# Designing a minibinder against the ribonuclease P protein

The target is the protein component of ribonuclease P from Rhodospirillales, possibly one domain of it. Ribonuclease P is best known for trimming the leader from precursor tRNAs.

Target sequence: MGGAPARLKTRRDFLRVAGTRRKWVTPGFILQIAPNPAAAPAPADGPASPAAAGSSDSDTAGLRVGFTTSRKVGNAVKRNRARRRLRAVADQVMPQHAKPGYDYVLIGRADATVSLPFDQMLHDLRWALKRLGALRGSDGNGNKVGQS

Starting binder, a 72-residue minibinder: SLFEYFDLLERIFDEVIEAMKASGLLPYSREEMRAYLEARLAGYSERIRRYGLEFLKIYGEPILEQLNEEAQ

The target's site combines a helix, a strand and nearby loops. The helix offers Gln120, His123, Asp124, Trp127, Lys130 and Arg131, and the strand offers Lys23, Trp24, Val25 and Thr26. Pro27, Arg109 and Lys144 sit in loops. It is a mixed surface: greasy and aromatic in places, with positive charge at both ends.

The binder meets it with its first and third helices. On helix 1, Phe3, Phe6 and Phe13 lie against the target's helix, while Glu10, Asp14 and Glu18 face its positive residues. On helix 3, Tyr59 contacts the target's Pro27, Asp124 and Trp127, Pro62 covers Val25, Gln66 hydrogen-bonds to the strand's backbone, and Glu69 pairs with Lys23.

Everything below, structures and outcomes alike, comes from a structural model's predictions, which are plausible but have not been tested in the lab. Each mutant is compared with the running best, which at first is the starting binder.

## 1. Phe6Leu, Tyr59Leu and Gln66Glu

Can leucine replace two aromatics, Phe6 and Tyr59, while Gln66 becomes glutamate? This mutant heavily underperforms the running best in silico, so the starting binder stays. Phe6 had covered the target's Gln120 and His123, Tyr59 had both packed and hydrogen-bonded to Asp124, and Gln66 had held the backbone of Lys23 and Val25. The model no longer places the binder reliably, so the new contacts can't be read. One likely factor is that leucine at 59 has no hydroxyl with which to bond Asp124.

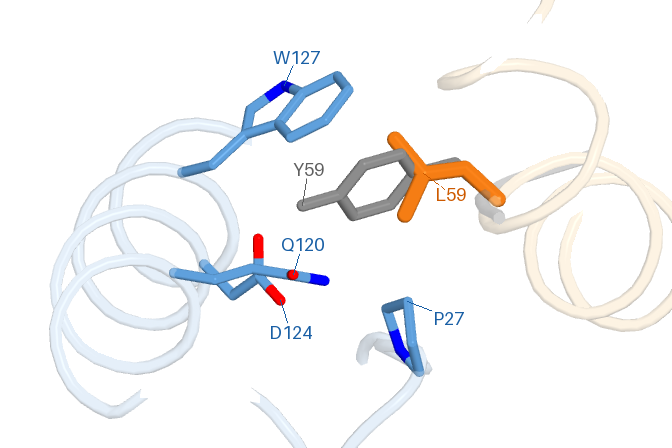
Tyr59Leu, with the old side chain in gray, the new one in orange and the target's Pro27, Gln120, Asp124 and Trp127 in blue; the mutant is laid onto the earlier pose. Throughout, dashed lines are the polar contacts of just the one model drawn; only those that persist from model to model count as bonds in the text.

## 2. Asp7Glu, Ile58Tyr and Gln66Glu

What if Gln66Glu comes with two other mutations, Asp7Glu and Ile58Tyr? Again the mutant falls far behind in silico, and the running best is unchanged. Asp7 had no steady contact with the target, Ile58 rested on its Pro27, and Gln66 bonded to the strand's backbone and lay on Trp24 and Val25. The mutant's own pose is too uncertain to show what replaced these. Glutamate swaps a neutral amide for a negative charge, which may suit this spot poorly, but the three mutations can't be separated.

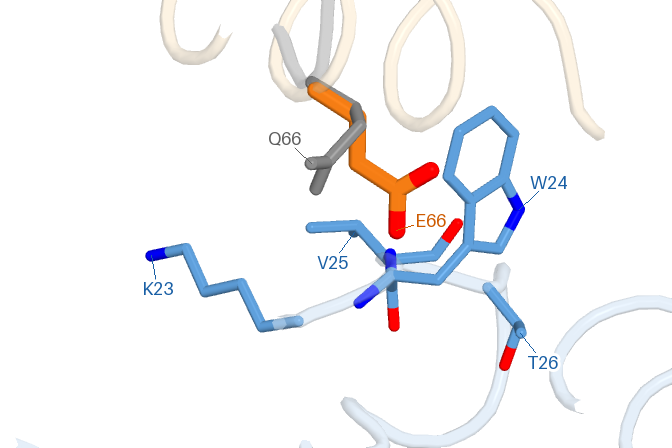
Gln66Glu beside the target's Lys23, Trp24, Val25 and Thr26, with the mutant laid onto the earlier pose.

## 3. Phe3Tyr, Glu10Asn and Glu69Arg

Would the binder accept Phe3Tyr, Glu10Asn and Glu69Arg together? It underperforms by a wide margin in silico, and the starting binder remains the running best. Phe3 had covered the target's Gln120, Glu10 had touched Trp127 and paired with Lys130, and Glu69 had paired with Lys23. No dependable pose emerges for the mutant. Glu69Arg probably hurts, since it sets a positive side chain where a negative one faced a lysine, though its share of the loss is unknown.

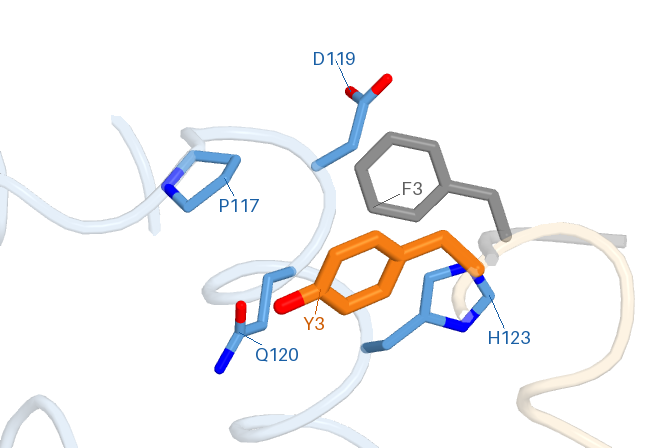
Phe3Tyr near the target's Pro117, Asp119, Gln120 and His123, with the mutant laid onto the earlier pose.

## 4. Phe3Asp, Ile17Val and Pro62Gln

Can helix 3 gain a polar grip through Pro62Gln while helix 1 takes Phe3Asp and Ile17Val? The mutant is far weaker than the running best in silico and is not kept. Gln62 does what one might hope: it covers the target's Trp24 and Val25 and hydrogen-bonds to the backbone of Val25. But the binder shifts, Asp3 and Val17 have no steady contact, and Asp14 and Glu18 both lose their salt bridges to Arg131. The gain on one helix seems not to repay the losses on the other.

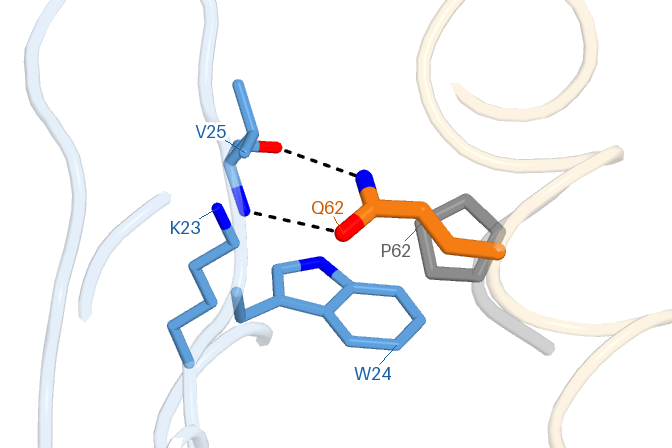
Pro62Gln near the target's Lys23, Trp24 and Val25, with the old binder laid onto the new pose.

## 5. Asp14Tyr, Tyr59His and Pro62Tyr

How does the interface take Asp14Tyr, Tyr59His and Pro62Tyr? Badly: the mutant trails far behind in silico, and the starting binder still leads. Asp14 had bonded to the target's Trp127 and formed salt bridges with Lys130 and Arg131. Tyr59 had bonded to Asp124, and Pro62 had sat on Val25. The replacement contacts are not resolved with any confidence. Tyrosine can't supply the negative charge of Asp14, a plausible part of the loss beside two basic residues.

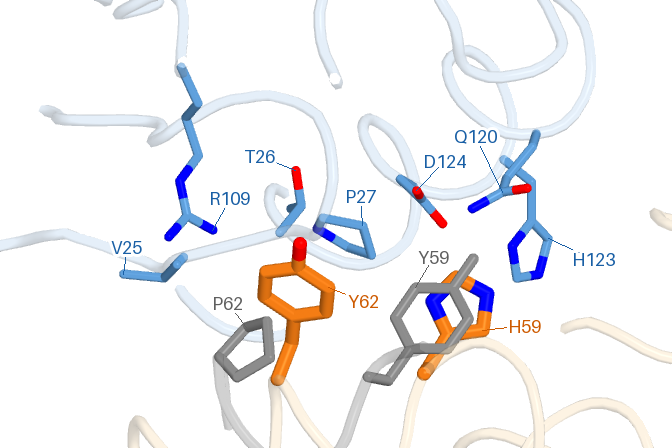
Tyr59His and Pro62Tyr, shown with the target's Val25, Thr26, Pro27, Arg109, Gln120, His123 and Asp124.

## 6. Phe6Tyr and Glu69Gln

What happens when Phe6 gains a hydroxyl, as Phe6Tyr, and Glu69 loses its charge, as Glu69Gln? The pair performs on a par with the running best in silico, so neither mutation is carried forward. Phe6 had covered the target's Gln120 and His123. Tyr6 instead covers His123 and Trp127 and hydrogen-bonds to Asp124, at both its side chain and its backbone. Meanwhile Gln69 loses the salt bridge to Lys23. The new bonds may offset the lost one, but the pair can't prove it.

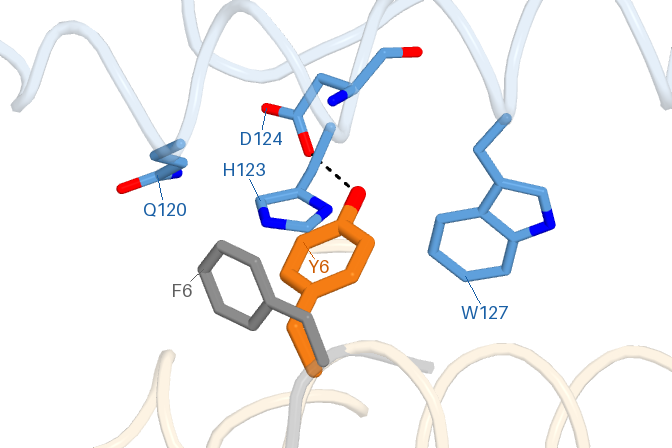
Phe6Tyr with the target's Gln120, His123, Asp124 and Trp127.

## 7. Glu10Gln and Pro62Ile

Is a neutral amide at 10 workable, if Pro62 also becomes isoleucine? Glu10Gln with Pro62Ile outperforms the running best in silico, and both mutations are carried forward. Gln10 gives up the salt bridge to the target's Lys130 but stays on Trp127 and hydrogen-bonds to the backbone of His123. Ile62 reaches beyond Val25 to Thr26 and Pro27. Asp7 also gains a salt bridge with Arg126. The broader greasy contact at 62 probably helps, though the two mutations were never tried apart.

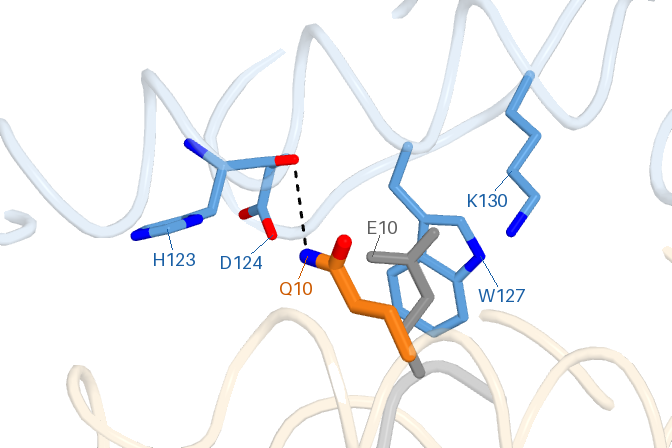
Glu10Gln with the target's His123, Asp124, Trp127 and Lys130.

## 8. Phe6Asn and Gln66Tyr

From this new running best, can Phe6 become asparagine while Gln66 becomes tyrosine? Phe6Asn with Gln66Tyr underperforms in silico, and the running best holds. Asn6 keeps the target's His123 but loses Gln120. Tyr66 stays busy, lying across Lys23, Trp24 and Val25, with its hydrogen bond now to the backbone of Lys23 rather than Val25. Since position 66 remains well connected, the smaller side chain at 6 is a reasonable suspect, but not a proven one.

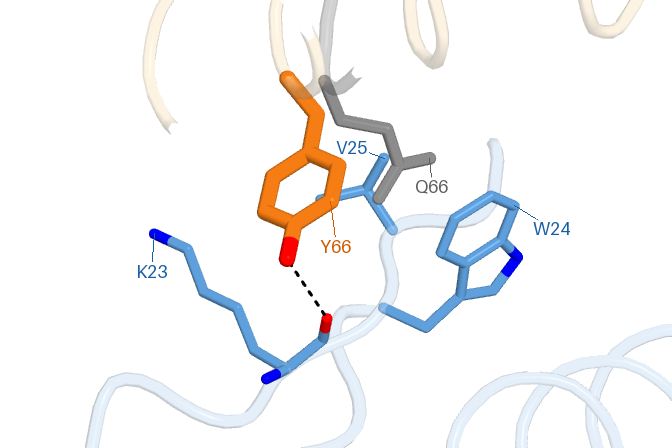
Gln66Tyr with the target's Lys23, Trp24 and Val25.

## 9. Phe13Gln and Tyr59Phe

Does the binder need the ring of Phe13 and the hydroxyl of Tyr59? Phe13Gln with Tyr59Phe heavily underperforms in silico, and the running best stays put. Phe13 had rested on the target's Trp127. Tyr59 had touched Pro27, Asp124 and Trp127 while hydrogen-bonding to Gln120 and Asp124. The mutant's contacts can't be trusted. Phe59 keeps the ring but cannot make those side-chain hydrogen bonds, which may explain part of the drop; Phe13Gln could equally be to blame.

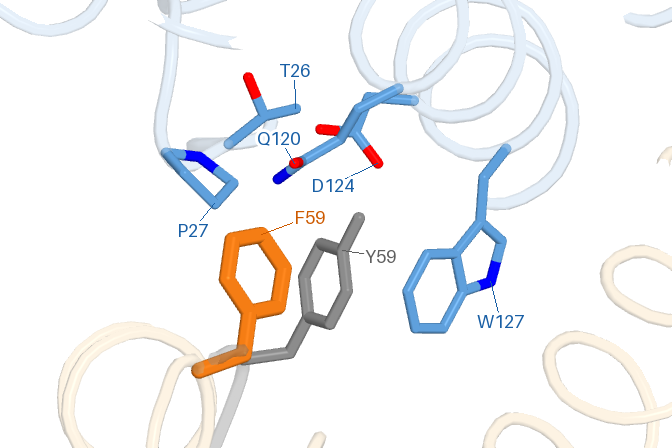
Tyr59Phe near the target's Thr26, Pro27, Gln120, Asp124 and Trp127, with the mutant laid onto the earlier pose.

## 10. Phe3Ala, Ile17Thr and Gln66Met

Can three contact residues be swapped at once, as Phe3Ala, Ile17Thr and Gln66Met? The result is a steep loss in silico, and nothing is carried forward. Phe3 had covered the target's Pro117 and Gln120, Ile17 had touched Trp24 and Arg131, and Gln66 had held the backbone of Val25. The mutant settles into no reliable pose. Alanine and threonine offer less greasy surface than the residues they replace, which probably counts against them, but the blame can't be divided.

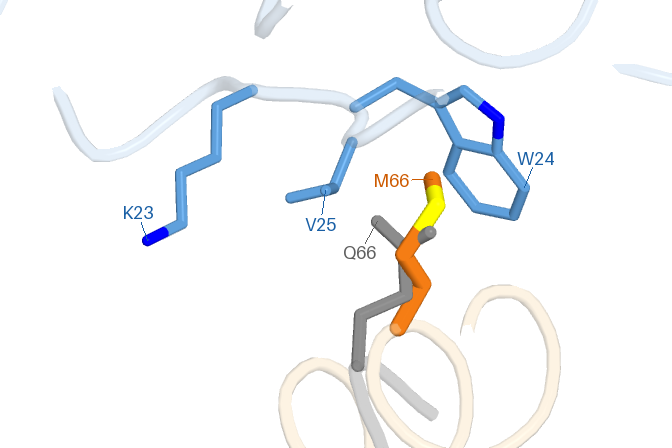
Gln66Met near the target's Lys23, Trp24 and Val25, with the mutant laid onto the earlier pose.

## 11. Gln10Lys and Ile63Thr

What does a positive charge do at 10, alongside Ile63Thr? Gln10Lys with Ile63Thr underperforms the running best in silico, so both are dropped. Lys10 still lies on the target's Trp127, but it loses the hydrogen bond to His123 and comes close to Arg126, a like charge. Asp7 loses its salt bridge to that same arginine. Thr63 keeps Trp24 but not Trp127. Repulsion between Lys10 and Arg126 is a likely contributor.

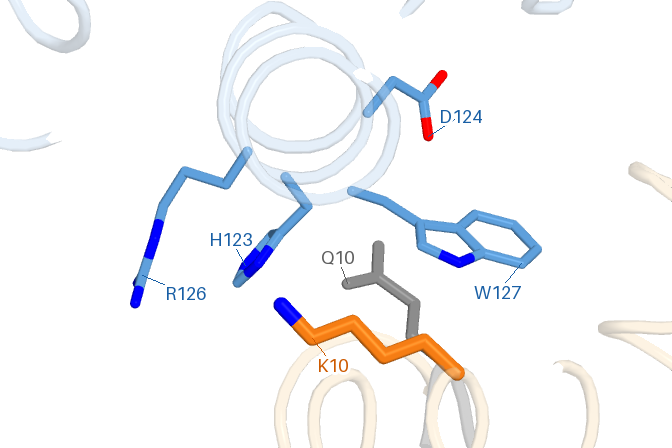
Gln10Lys with the target's His123, Asp124, Arg126 and Trp127.

## 12. Glu18Lys and Glu69Gly

How much do two outer glutamates matter, if they become Glu18Lys and Glu69Gly? The mutant roughly matches the running best in silico, which is no reason to replace it. Glu18 had paired with the target's Arg131, and Lys18 finds no steady partner. Glu69 had made only marginal contact with Lys23, and Gly69 makes none. Ile17 also lets go of Trp24. These edge contacts may contribute little to the predicted binding, although two opposing effects could also cancel.

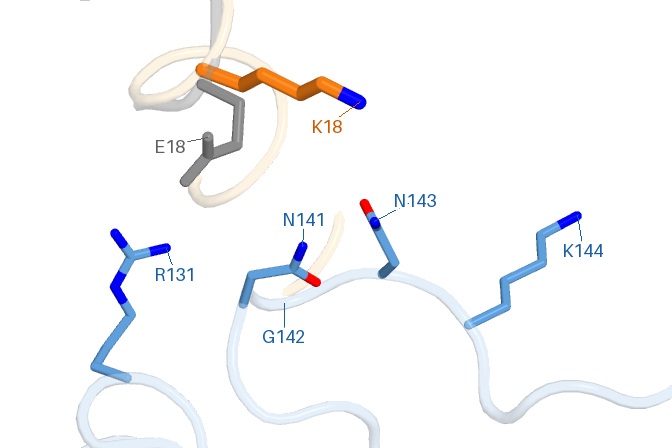
Glu18Lys with the target's Arg131, Asn141, Gly142, Asn143 and Lys144.

## 13. Gln10His and Lys21Val

Could histidine serve at 10, while Lys21, which sits near the target's Arg131 with a like charge, becomes valine? Gln10His with Lys21Val is far worse in silico, and the running best is kept. The binder adopts a different pose, in which His10 packs against the target's Arg84 and Arg85 and hydrogen-bonds to Arg84 through both its side chain and its backbone. Val21 touches nothing steadily. The contacts don't show which mutation drives the move, or why removing a like charge brings no visible benefit.

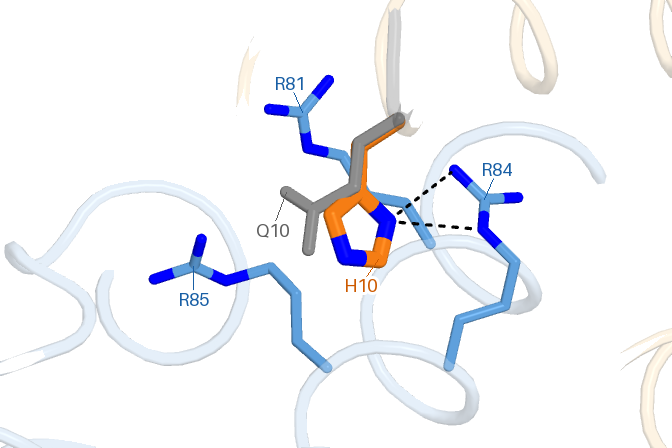
Gln10His near the target's Arg81, Arg84 and Arg85, with the old binder laid onto the new pose.

## 14. Phe6Thr, Ile58Lys and Tyr59Asp

Will the interface tolerate Phe6Thr, Ile58Lys and Tyr59Asp? It heavily underperforms in silico, and the running best survives. Phe6 had covered the target's Gln120 and His123, Ile58 had only grazed Pro27 and Gln120, and Tyr59 had combined packing with hydrogen bonds to Gln120 and Asp124. The mutant's pose is unreliable. Asp59 would bring a negative charge towards the target's Asp124, an expected source of trouble.

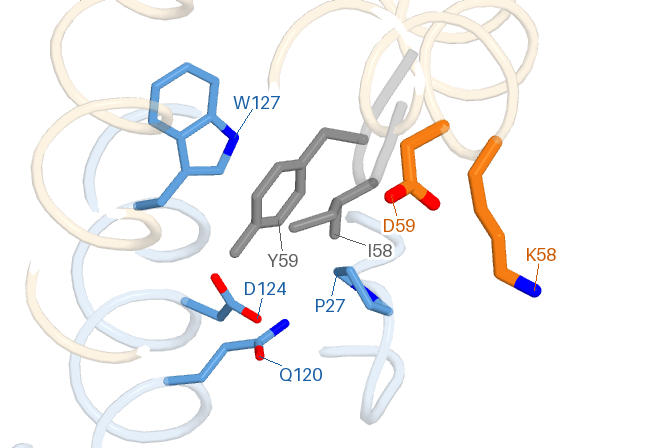
Tyr59Asp and Ile58Lys with the target's Pro27, Gln120, Asp124 and Trp127.

## 15. Gln10Tyr, Ile62Leu and Ile63Thr

Can tyrosine work at 10 when Ile62Leu and Ile63Thr come with it? The mutant comes out level with the running best in silico, so it is not adopted. Tyr10 covers the target's His123 and Trp127 and hydrogen-bonds to Asp124, side chain and backbone. Leu62 keeps all of Ile62's contacts with Val25, Thr26 and Pro27. Against that, Thr63 loses Trp127, and so does Phe55. Gains at 10 may be balancing losses on helix 3.

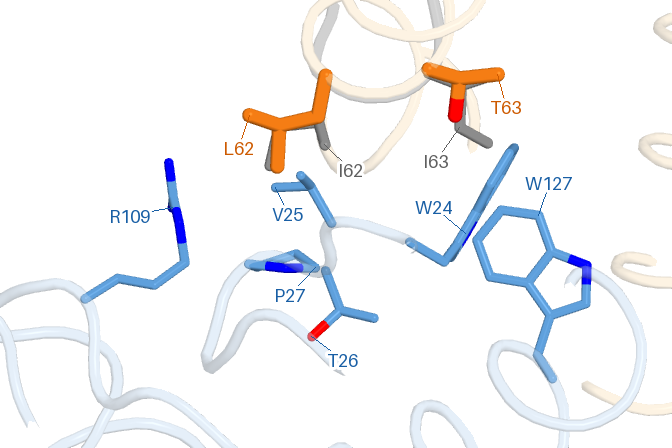
Ile62Leu and Ile63Thr with the target's Trp24, Val25, Thr26, Pro27, Arg109 and Trp127.

## 16. Phe3Ser, Phe6Trp and Gln10Glu

What if glutamate returns at 10, with Phe3Ser and Phe6Trp beside it? Gln10Glu and its companions underperform in silico, leaving the running best in place. Glu10 recovers its salt bridge to the target's Lys130 and stays on Trp127, but gives up the bond to His123. Trp6 keeps His123 and loses Gln120, while Ser3 has no steady contact where Phe3 covered Pro117 and Gln120. Losing that greasy contact at 3 probably costs something.

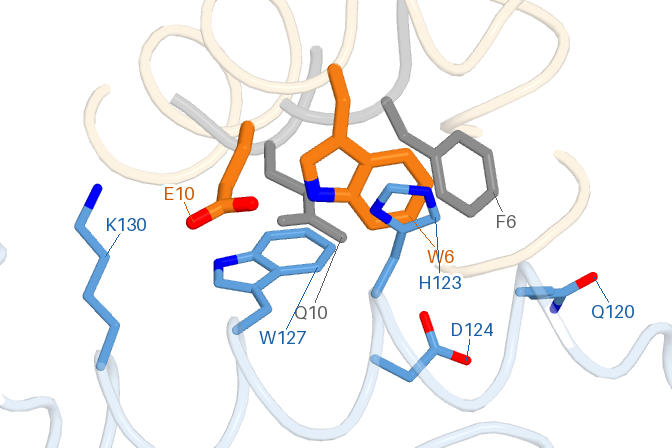
Gln10Glu and Phe6Trp with the target's Gln120, His123, Asp124, Trp127 and Lys130.

## 17. Gln10Leu, Phe13Tyr and Ile63Ala

Would a greasier residue at 10 help, with Phe13Tyr and Ile63Ala changed alongside? Gln10Leu in this company falls far short in silico, and the running best stands. All three original residues had touched the target's Trp127, with Gln10 also bonded to His123 and Ile63 also on Trp24. What the new side chains do is unclear, because the pose is not dependable. Leucine can't replace the hydrogen bond of Gln10, one possible reason among several.

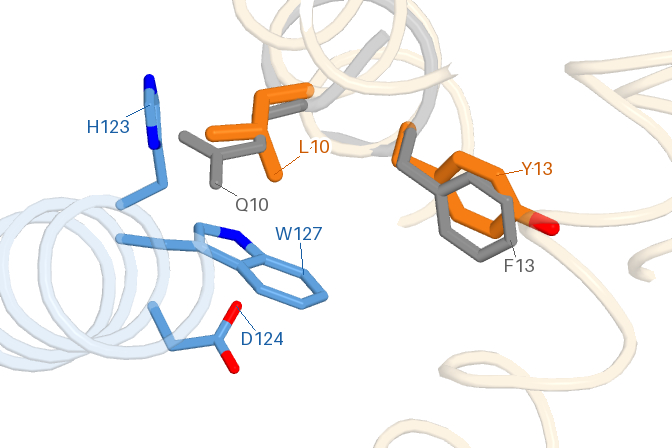
Gln10Leu and Phe13Tyr with the target's His123, Asp124 and Trp127.

## 18. Phe6Tyr, Glu32Gln and Gln66Asn

Does Phe6Tyr fare differently with Glu32Gln and Gln66Asn as partners? This mutant outperforms the running best in silico, and all three mutations are carried forward. Tyr6 again covers the target's His123 and Trp127 and hydrogen-bonds to Asp124, side chain and backbone. Asn66 keeps every contact of Gln66: Trp24, Val25 and the bond to Val25's backbone. Residue 32, on helix 2, has no steady contact before or after. Asp7's salt bridge to Arg126 disappears. The added bonds at 6 are the likeliest help, though not an isolated cause.

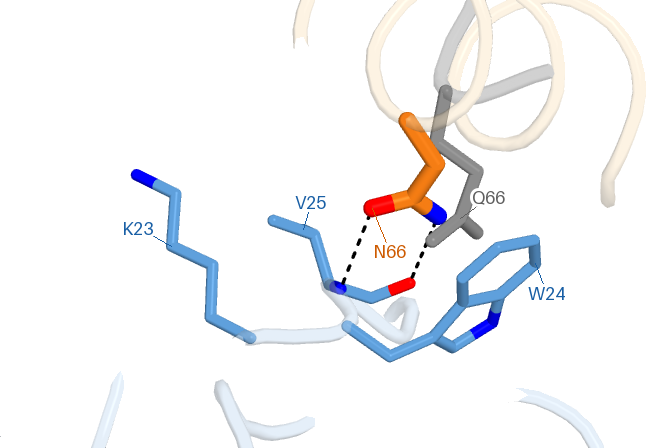
Gln66Asn with the target's Lys23, Trp24 and Val25.

## 19. Phe3Glu and Asn66Ile

Can the new running best take a charge at 3 and a greasy residue at 66? Phe3Glu with Asn66Ile heavily underperforms in silico and is rejected. Glu3 loses the target's Gln120 and comes close to Asp119, a like charge. Ile66 still covers Trp24 and Val25 but drops the hydrogen bond to Val25's backbone. Ile63 gains Trp24, while Ile62 loses Thr26. Repulsion at Asp119 probably adds to the damage.

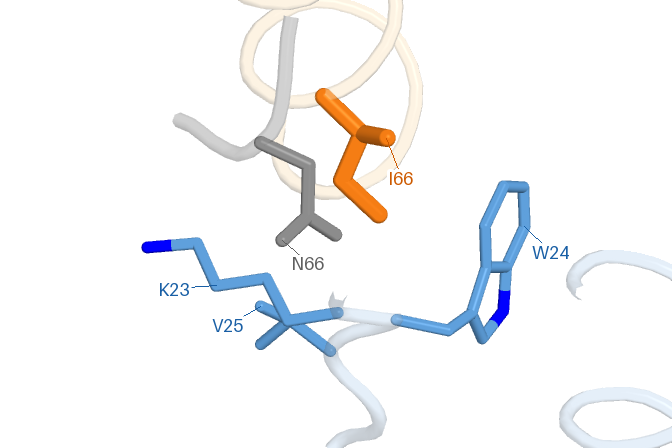
Asn66Ile with the target's Lys23, Trp24 and Val25.

## The final design

The best design is therefore the mutant from trial 18. It carries Phe6Tyr, Glu10Gln, Glu32Gln, Pro62Ile and Gln66Asn, and it far outperforms the starting binder in silico.

Final sequence: SLFEYYDLLQRIFDEVIEAMKASGLLPYSREQMRAYLEARLAGYSERIRRYGLEFLKIYGEIILENLNEEAQ

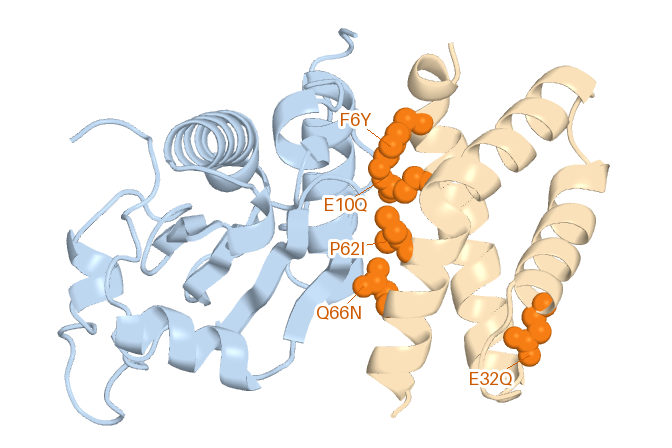
The whole final complex, with the target in pale blue, the binder in pale orange and the side chains that differ from the start as orange spheres.

## What this target wants from a binder

The predictions favor a binder that covers the target's Trp127 with aromatics and satisfies the polar groups around it. Tyr59 is the clearest case: leucine, histidine, phenylalanine and aspartate all coincide with large losses, so a ring plus a hydroxyl looks best, though other mutations were always present. At 6, tyrosine appears in one level result and one improvement, while leucine, asparagine, threonine and tryptophan all sit in weaker mutants.

Phenylalanine is favored at 3 and 13, where every replacement tried came with a loss. Isoleucine at 17 and aspartate at 14, close to the target's Lys130 and Arg131, also look worth keeping, on thinner evidence.

Position 10 favors a neutral, polar side chain that can hydrogen-bond. Glutamine does well and tyrosine holds level, whereas lysine, histidine and leucine accompany losses. Facing the strand, position 62 suits a branched greasy residue such as isoleucine or leucine, and position 66 suits a small amide that reaches the backbone of Val25. Glutamate, methionine and isoleucine at 66 all appear in heavy losses.

The rim is more forgiving. Glutamine or glycine at 69 and lysine at 18 appear in mutants that hold level, but arginine at 69, facing the target's Lys23, is best avoided. More broadly, the predictions advise against placing like charges beside the target's Asp119, Asp124 or Arg126, and against giving up the aromatic contacts for small or charged side chains. Most mutations were tested in company, so these are leanings rather than rules.